Side-chain swaps in a minibinder against Endonuclease VIII

A surface that mixes exposed nonpolar groups with charges of both signs is awkward to bind. A partner has to cover the greasy parts while giving nearby polar groups a substitute for the water they lose. This site on Endonuclease VIII, the DNA repair glycosylase/AP lyase Nei, posed that problem on a surface made mostly of loops. The structures and outcomes here were all computed rather than measured, so every effect on binding is a prediction.

Target sequence: MPEGPEIRRAADNLEAAIKGKPLTDVWFAFPQLEPYQSQLIGQHVTHVETRGKALLTHFSNGLTLYSHNQLYGVWRVVDTGEEPQTTRVLRVKLQTADKTILLYSASDIEMLTPEQTDHASVFTTRWPRCAGSESDAGGGKGTIIVAALS

Starting minibinder, 92 residues: GWEIRMYLFNISERNVLRIVALVRRAAGRPVRGAYRRNDGSSREPYDYEVIMRFEDASDEDIERFFNDLMRRVDAFDPRGMRYKFSSIRRIR

Predicted structure:
């Protein structure tokens, strides 16, 4: 996954495609995200923020889509109506009248509510605190369960 | 070779064994690995981690496996359970 400047460039490309344009269709693969689909129709992306290797896609109703591409996740920008030929698994579709952005092969995808977005400490705790505070946590040892997969 | 790690949330150990079976099916070949309960060393509140290792798989084999596994896990339990890949990396 590209570092800093490349992630910002990706965010800029997504903004160039759909920022400020009403969403005409929204689709999420994960069931926990499905309730947000109807809430986002008619809204628009206000901006795409980068945080480390993740993107925060902000919507006009205060919701924010968190996504992290890891190794295989990839955003694509297409003309609306175009269906890319791929074996990758579609996870997110954000469609406007002329452009659609598509996220493939990502697994780290969450919706942040206005309260979660307004409480940066909640998001910061999950992200940078996980990286820093768990190294210092002194938590107990978990049970290691070994299973042969072969 | 390759190593893939996957966090599982809101899942019982019995159902982890079912995920392990899906890993074997998606691999279509022997895959070495283990699963473990969260030991508190990670920042993520997962319940279990599945660790999968492939000795001789190509980059294309791993990408296909990754996408096929996602499809199979999605079909298994679309409600309540959550997952994400914690790492996908080349080894040796």

Each step made one swap in the binder and compared the result with the baseline, meaning the best design up to that point.

1. F66I, in the binder's second helix, was expected to help greatly and became the baseline. Phenylalanine had rested against target Y72 and S105, whereas isoleucine touched only Y72. The binder shifted, and its R37 lost a backbone hydrogen bond with target T143. The smaller side chain may have let the helix settle more comfortably, although the contacts alone did not explain so large a gain.

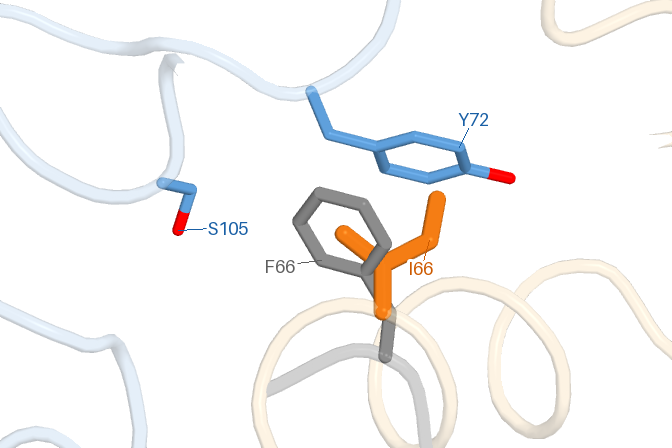
F66I beside target Y72 and S105, with the old side chain in gray, the new one in orange and target residues in blue. The close-ups each come from a single predicted structure, whose polar contacts are dashed; the text goes by what most predictions agree on, which may be fewer bonds.

2. I88K, in the fourth strand, was inferior by the score and was dropped. Lysine kept isoleucine's contacts with target L71 and Y72 and added a hydrogen bond to Y72, as did binder D59. However, binder W2 left target L71, and binder F85 traded its packing against target S107 for L71. The new bonds perhaps failed to repay the cost of placing a charge on a largely nonpolar patch.

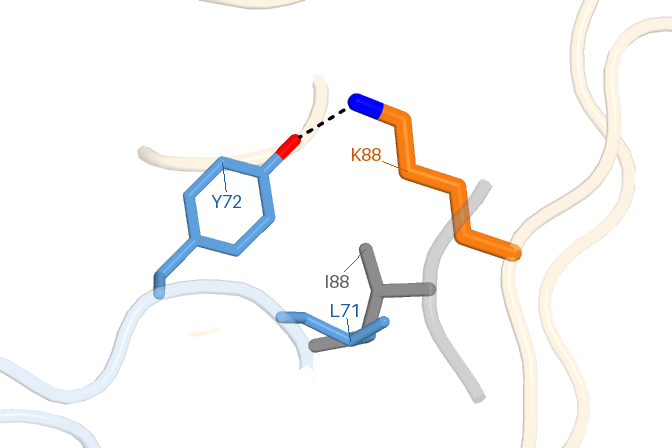
I88K with target L71 and Y72.

3. R36E, in the second strand, was expected to hurt, so arginine stayed. It had lain against target I144, while glutamate met T143 in a shifted pose. The swap both reversed the charge and shortened the side chain, and this step could not separate those effects.

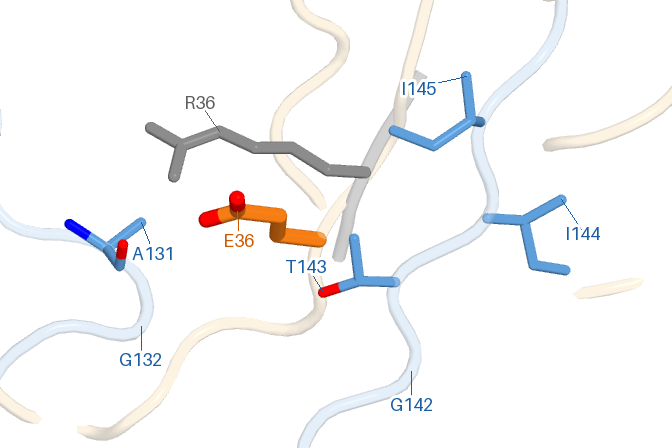
R36E near target G142, T143, I144 and I145.

4. R36K was inferior by the score as well. Lysine preserved the positive charge but found no lasting contact with the target, and the binder again moved. Taken with the glutamate result, this suggested that arginine's reach and shape against target I144 mattered beyond its charge.

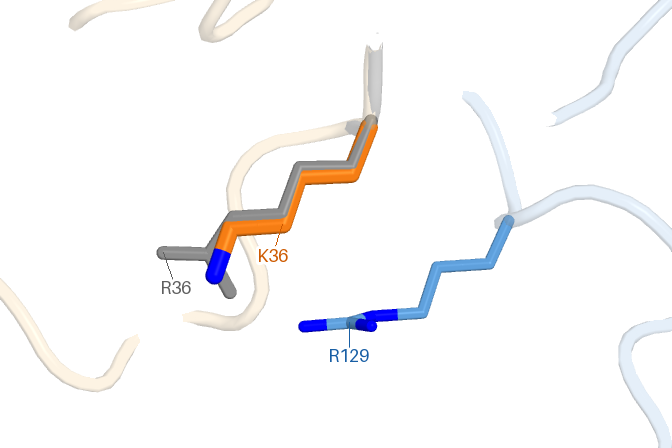
R36K near target R129, with the old binder laid onto the new pose.

5. R71T, in the second helix, was expected to hurt badly and was rejected. Arginine had hydrogen-bonded to the backbone of target T87 and leaned on V89. With threonine, the binder could not be placed reliably, leaving no new contacts to interpret. A short, beta-branched residue probably could not reach that target loop, and such residues also tend to suit helices poorly.

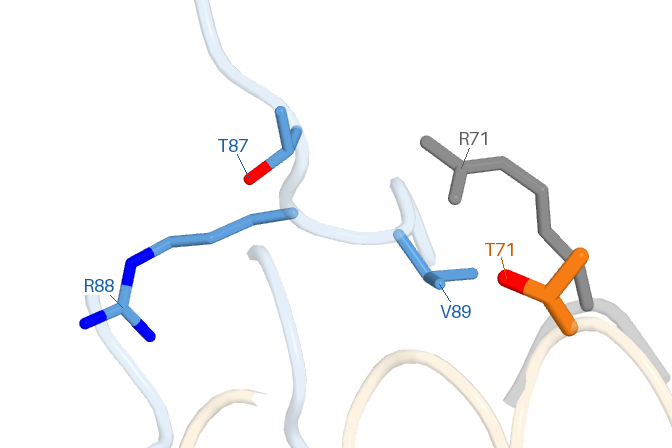
R71T alongside target T87, R88 and V89.

6. S86V, in the fourth strand, came out inferior by the score, and serine was retained. Both side chains only grazed target Q70, so their own contacts explained little. The neighboring binder residue F85 lost its packing against target S107, which hinted at an indirect disturbance along the strand.

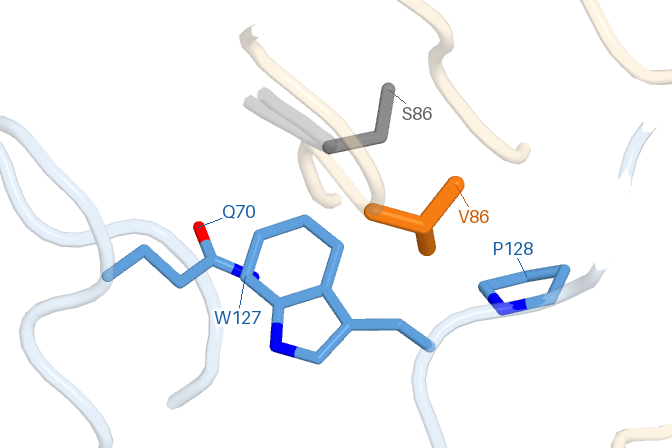
S86V with target Q70, W127 and P128.

7. I62W, in the second helix, was far inferior by the score and was set aside. Isoleucine had sat against target Y72, but the much larger tryptophan scarcely reached it. The pose changed, and binder E63 also lost its packing with Y72. The indole ring seemed too bulky to fit as isoleucine had, a reminder that more nonpolar surface need not mean more contact.

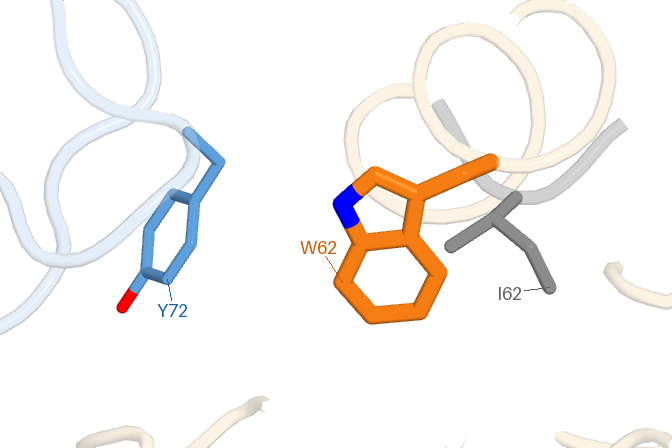
I62W next to target Y72.

8. D77W, in a binder loop, was expected to help and joined F66I in the baseline. Aspartate had made no consistent target contact, whereas tryptophan lay against target F30 and P31. Binder M70 gained contact with target A106, and binder Y83 gained target S107 while giving up its hydrogen bond to target R91. Aromatic rings pair well with phenylalanine and proline, so covering this patch was the likely benefit.

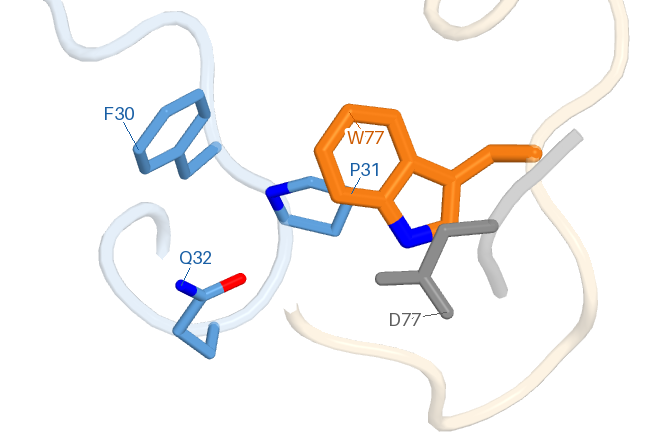
D77W beside target F30, P31 and Q32.

9. E63R, in the second helix, was expected to hurt severely, and the baseline stood. Glutamate had packed against target Y72 and formed a salt bridge with target R88. Arginine instead brought a positive charge close to R88, making repulsion a plausible cause. Binder I62 and D59 also lost their contacts with target Y72, and new ones from binder M70 and F85 apparently did not compensate.

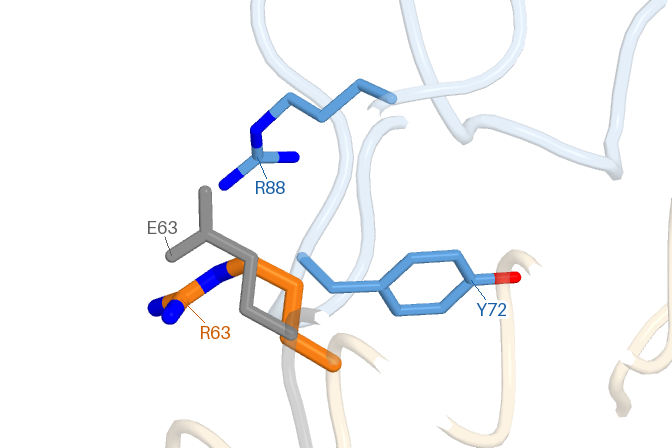
E63R with target Y72 and R88.

10. E63P was far inferior by the score and was discarded. Proline held no stable contact, forfeiting both the salt bridge to target R88 and the packing against Y72. Binder I62 and D59 again let go of Y72. Repulsion was thus not needed for a large penalty here, though proline, which lacks a backbone amide hydrogen, may also have distorted the helix.

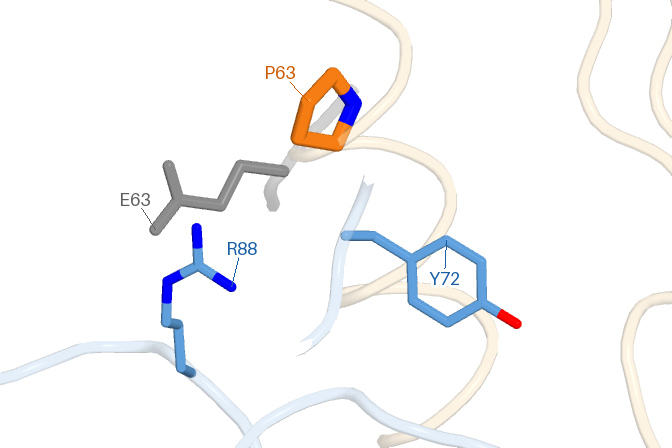
E63P near target Y72 and R88.

11. Y83R, in the fourth strand, was expected to hurt greatly, so tyrosine remained. Its ring had rested on target F30 and S107, and the arginine variant yielded no trustworthy binding pose. The swap removed an aromatic surface and introduced a positive charge in the neighborhood of target R91. Either change could have been responsible.

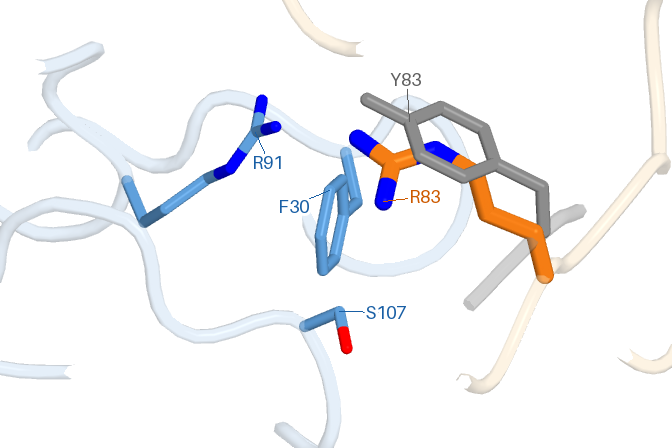
Y83R among target F30, R91 and S107.

12. With M70T, in the second helix, the design was far inferior by the score and was not kept. Methionine had spread across target R91, S105, A106 and S107, while threonine left the binder's placement uncertain. A long, flexible, nonpolar side chain can mold itself to an uneven surface, and threonine was probably too short to fill the same space.

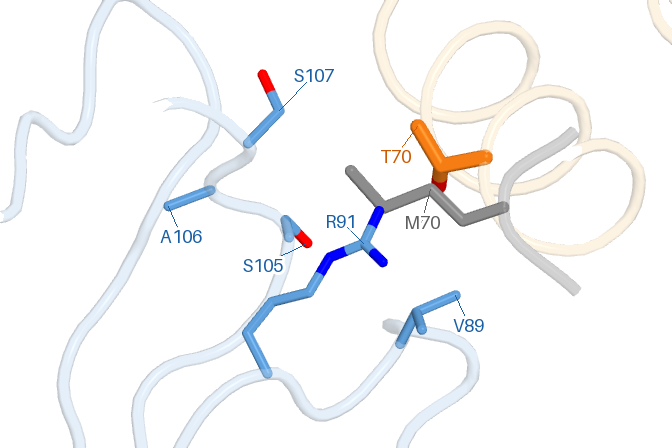
M70T facing target V89, R91, S105, A106 and S107.

13. E63Y was expected to hurt by a wide margin, leaving glutamate in place. Tyrosine maintained the packing against target Y72 but could not form the salt bridge with R88. Binder N67 also lost touch with R88, and binder D59 lost its backbone hydrogen bond to Y72. Arginine, proline and tyrosine all removed the negative charge, making the lost ion pair the simplest shared explanation.

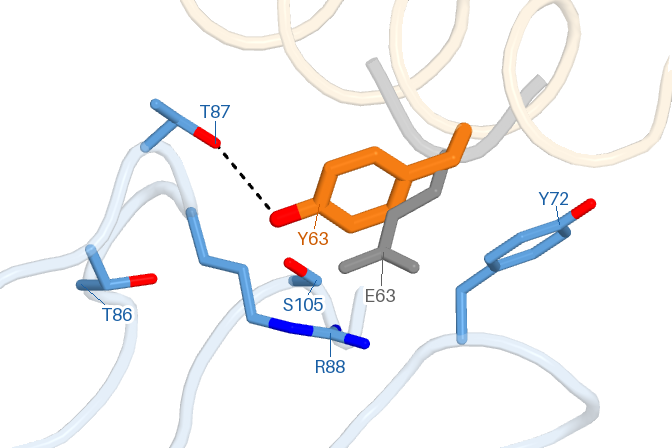
E63Y with target Y72, T86, T87, R88 and S105.

14. R43Y, in a binder loop, was about level by the score and was not carried forward. Arginine had only brushed target T124, W127 and R129. Tyrosine settled against target R126, and binder G40 gained a backbone hydrogen bond to target R129. These added contacts, apparently peripheral, brought no clear predicted benefit.

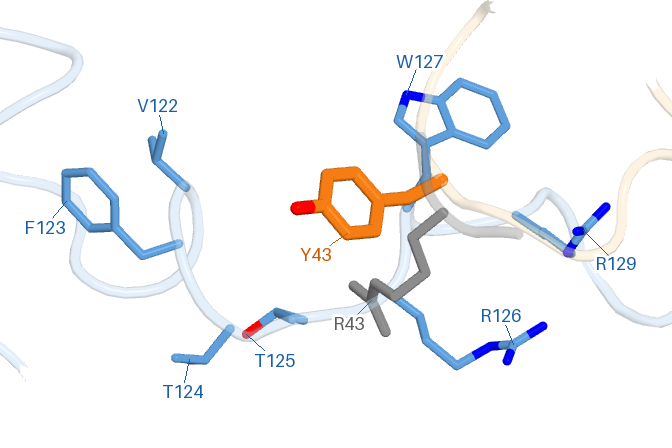
R43Y near target T124, R126, W127 and R129.

15. I66H was superior by the score, giving a baseline with H66 and W77. Histidine kept isoleucine's contact with target Y72 and also reached S105. Meanwhile, binder D59 lost its backbone hydrogen bond to Y72, and binder N67 lost its packing against target R88 and its bond to the V89 backbone. The original phenylalanine had touched the same residues as histidine, so reach alone was no explanation. A smaller, polar ring may have better suited a space bordered by tyrosine and serine.

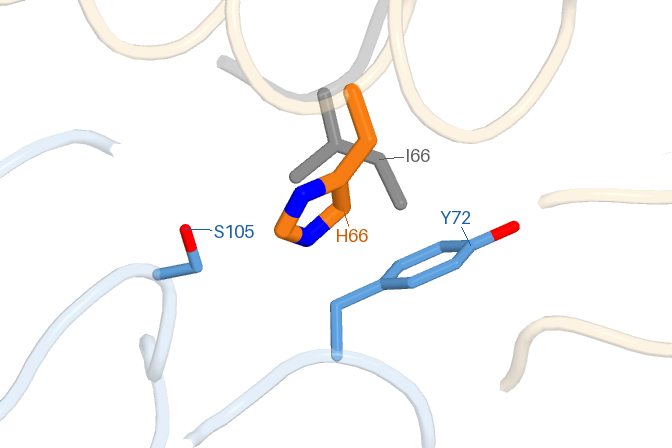
I66H beside target Y72 and S105.

16. R71Y was expected to hurt and was not adopted. Tyrosine retained arginine's contacts, added a hydrogen bond to the backbone of target R88, and packed along T87 and R88 as well as V89. Yet the binder shifted, and its M70 parted from target R91. Binder N67 exchanged its V89 packing and S105 hydrogen bond for bonds to the target backbone. Richer local contacts seemed to come at the expense of the neighbors' fit.

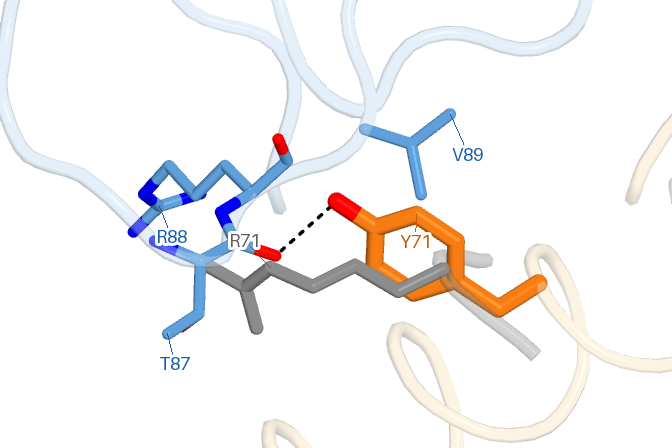
R71Y alongside target T87, R88 and V89.

17. H66T was inferior by the score, so histidine stayed. Threonine touched target Y72 but not S105, and binder N67 replaced its packing against target V89 with a hydrogen bond to that residue's backbone. Being small and polar was evidently not enough. Histidine may have offered a useful middle size, spanning Y72 and S105 without phenylalanine's bulk.

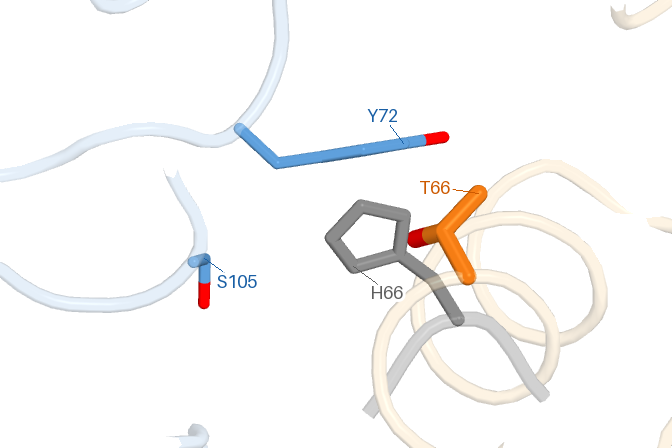
H66T with target Y72 and S105.

18. K84T, in the fourth strand, was expected to hurt, and the baseline was unchanged. Lysine had stretched along target S107 and D108, forming a salt bridge with the latter. Threonine offered only a hydrogen bond to S107. The pose moved, and binder Y83 came away from target F30. A short neutral side chain apparently could not replace lysine's combination of packing and charge pairing.

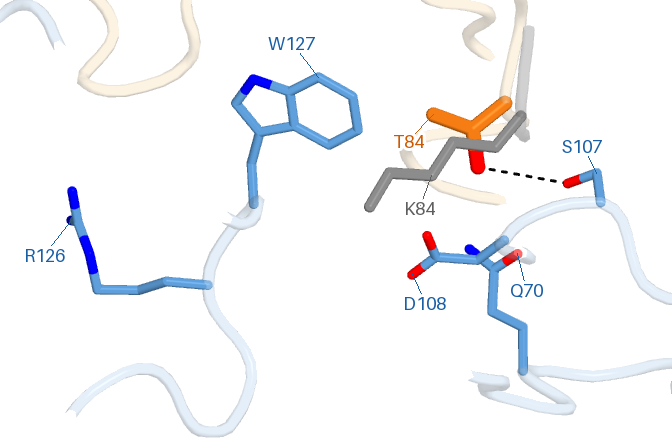
K84T near target Q70, S107 and D108.

The best design overall was the baseline set in step 15, which differed from the start by F66H+D77W, with position 66 having passed through isoleucine. It was far superior to the start by the score, and its interface was modeled with confidence.

Final sequence: GWEIRMYLFNISERNVLRIVALVRRAAGRPVRGAYRRNDGSSREPYDYEVIMRFEDASDEDIERFHNDLMRRVDAFWPRGMRYKFSSIRRIR

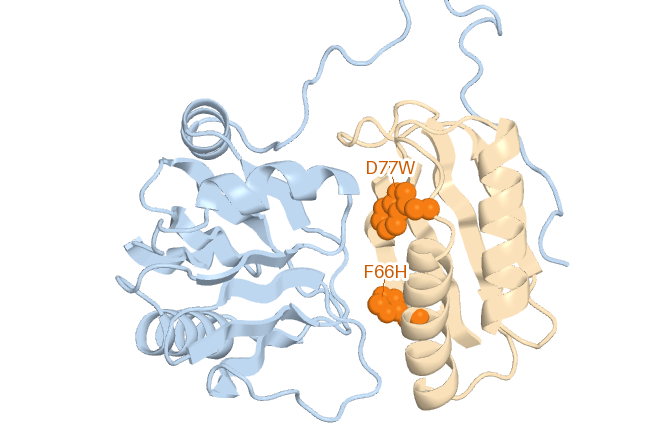
The whole final complex, with the target in pale blue, the binder in pale orange and the side chains of F66H+D77W as orange spheres.

The predictions favored a binder whose second helix and fourth strand carried most of the interface with closely fitted side chains. Around target L71 and Y72, that meant isoleucine at binder positions 62 and 88, together with histidine's compact polar ring at 66. They favored a long, flexible methionine at 70 across target R91, S105 and S107, and aromatic residues at 77 and 83 against target F30, with W77 also covering target P31.

Around this packing, the models preferred complementary charges: an acid at binder position 63 for target R88, and lysine at 84 for target D108. Arginine was preferred at 71, where it reached the backbone of target T87, and at 36, although its contact with target I144 was not evident in the final model. Binder D74 and R82 formed salt bridges with target R91 and E110, respectively, but were never varied.

The predictions argued against excess bulk at binder positions 62 and 66, short threonines at 66, 70, 71 and 84, positive charges at 83 and 88, valine at 86, and loss of the acid at 63. Added contacts were not favored in themselves, and looked most useful where an idle loop position could cover nonpolar target surface beside the existing interface.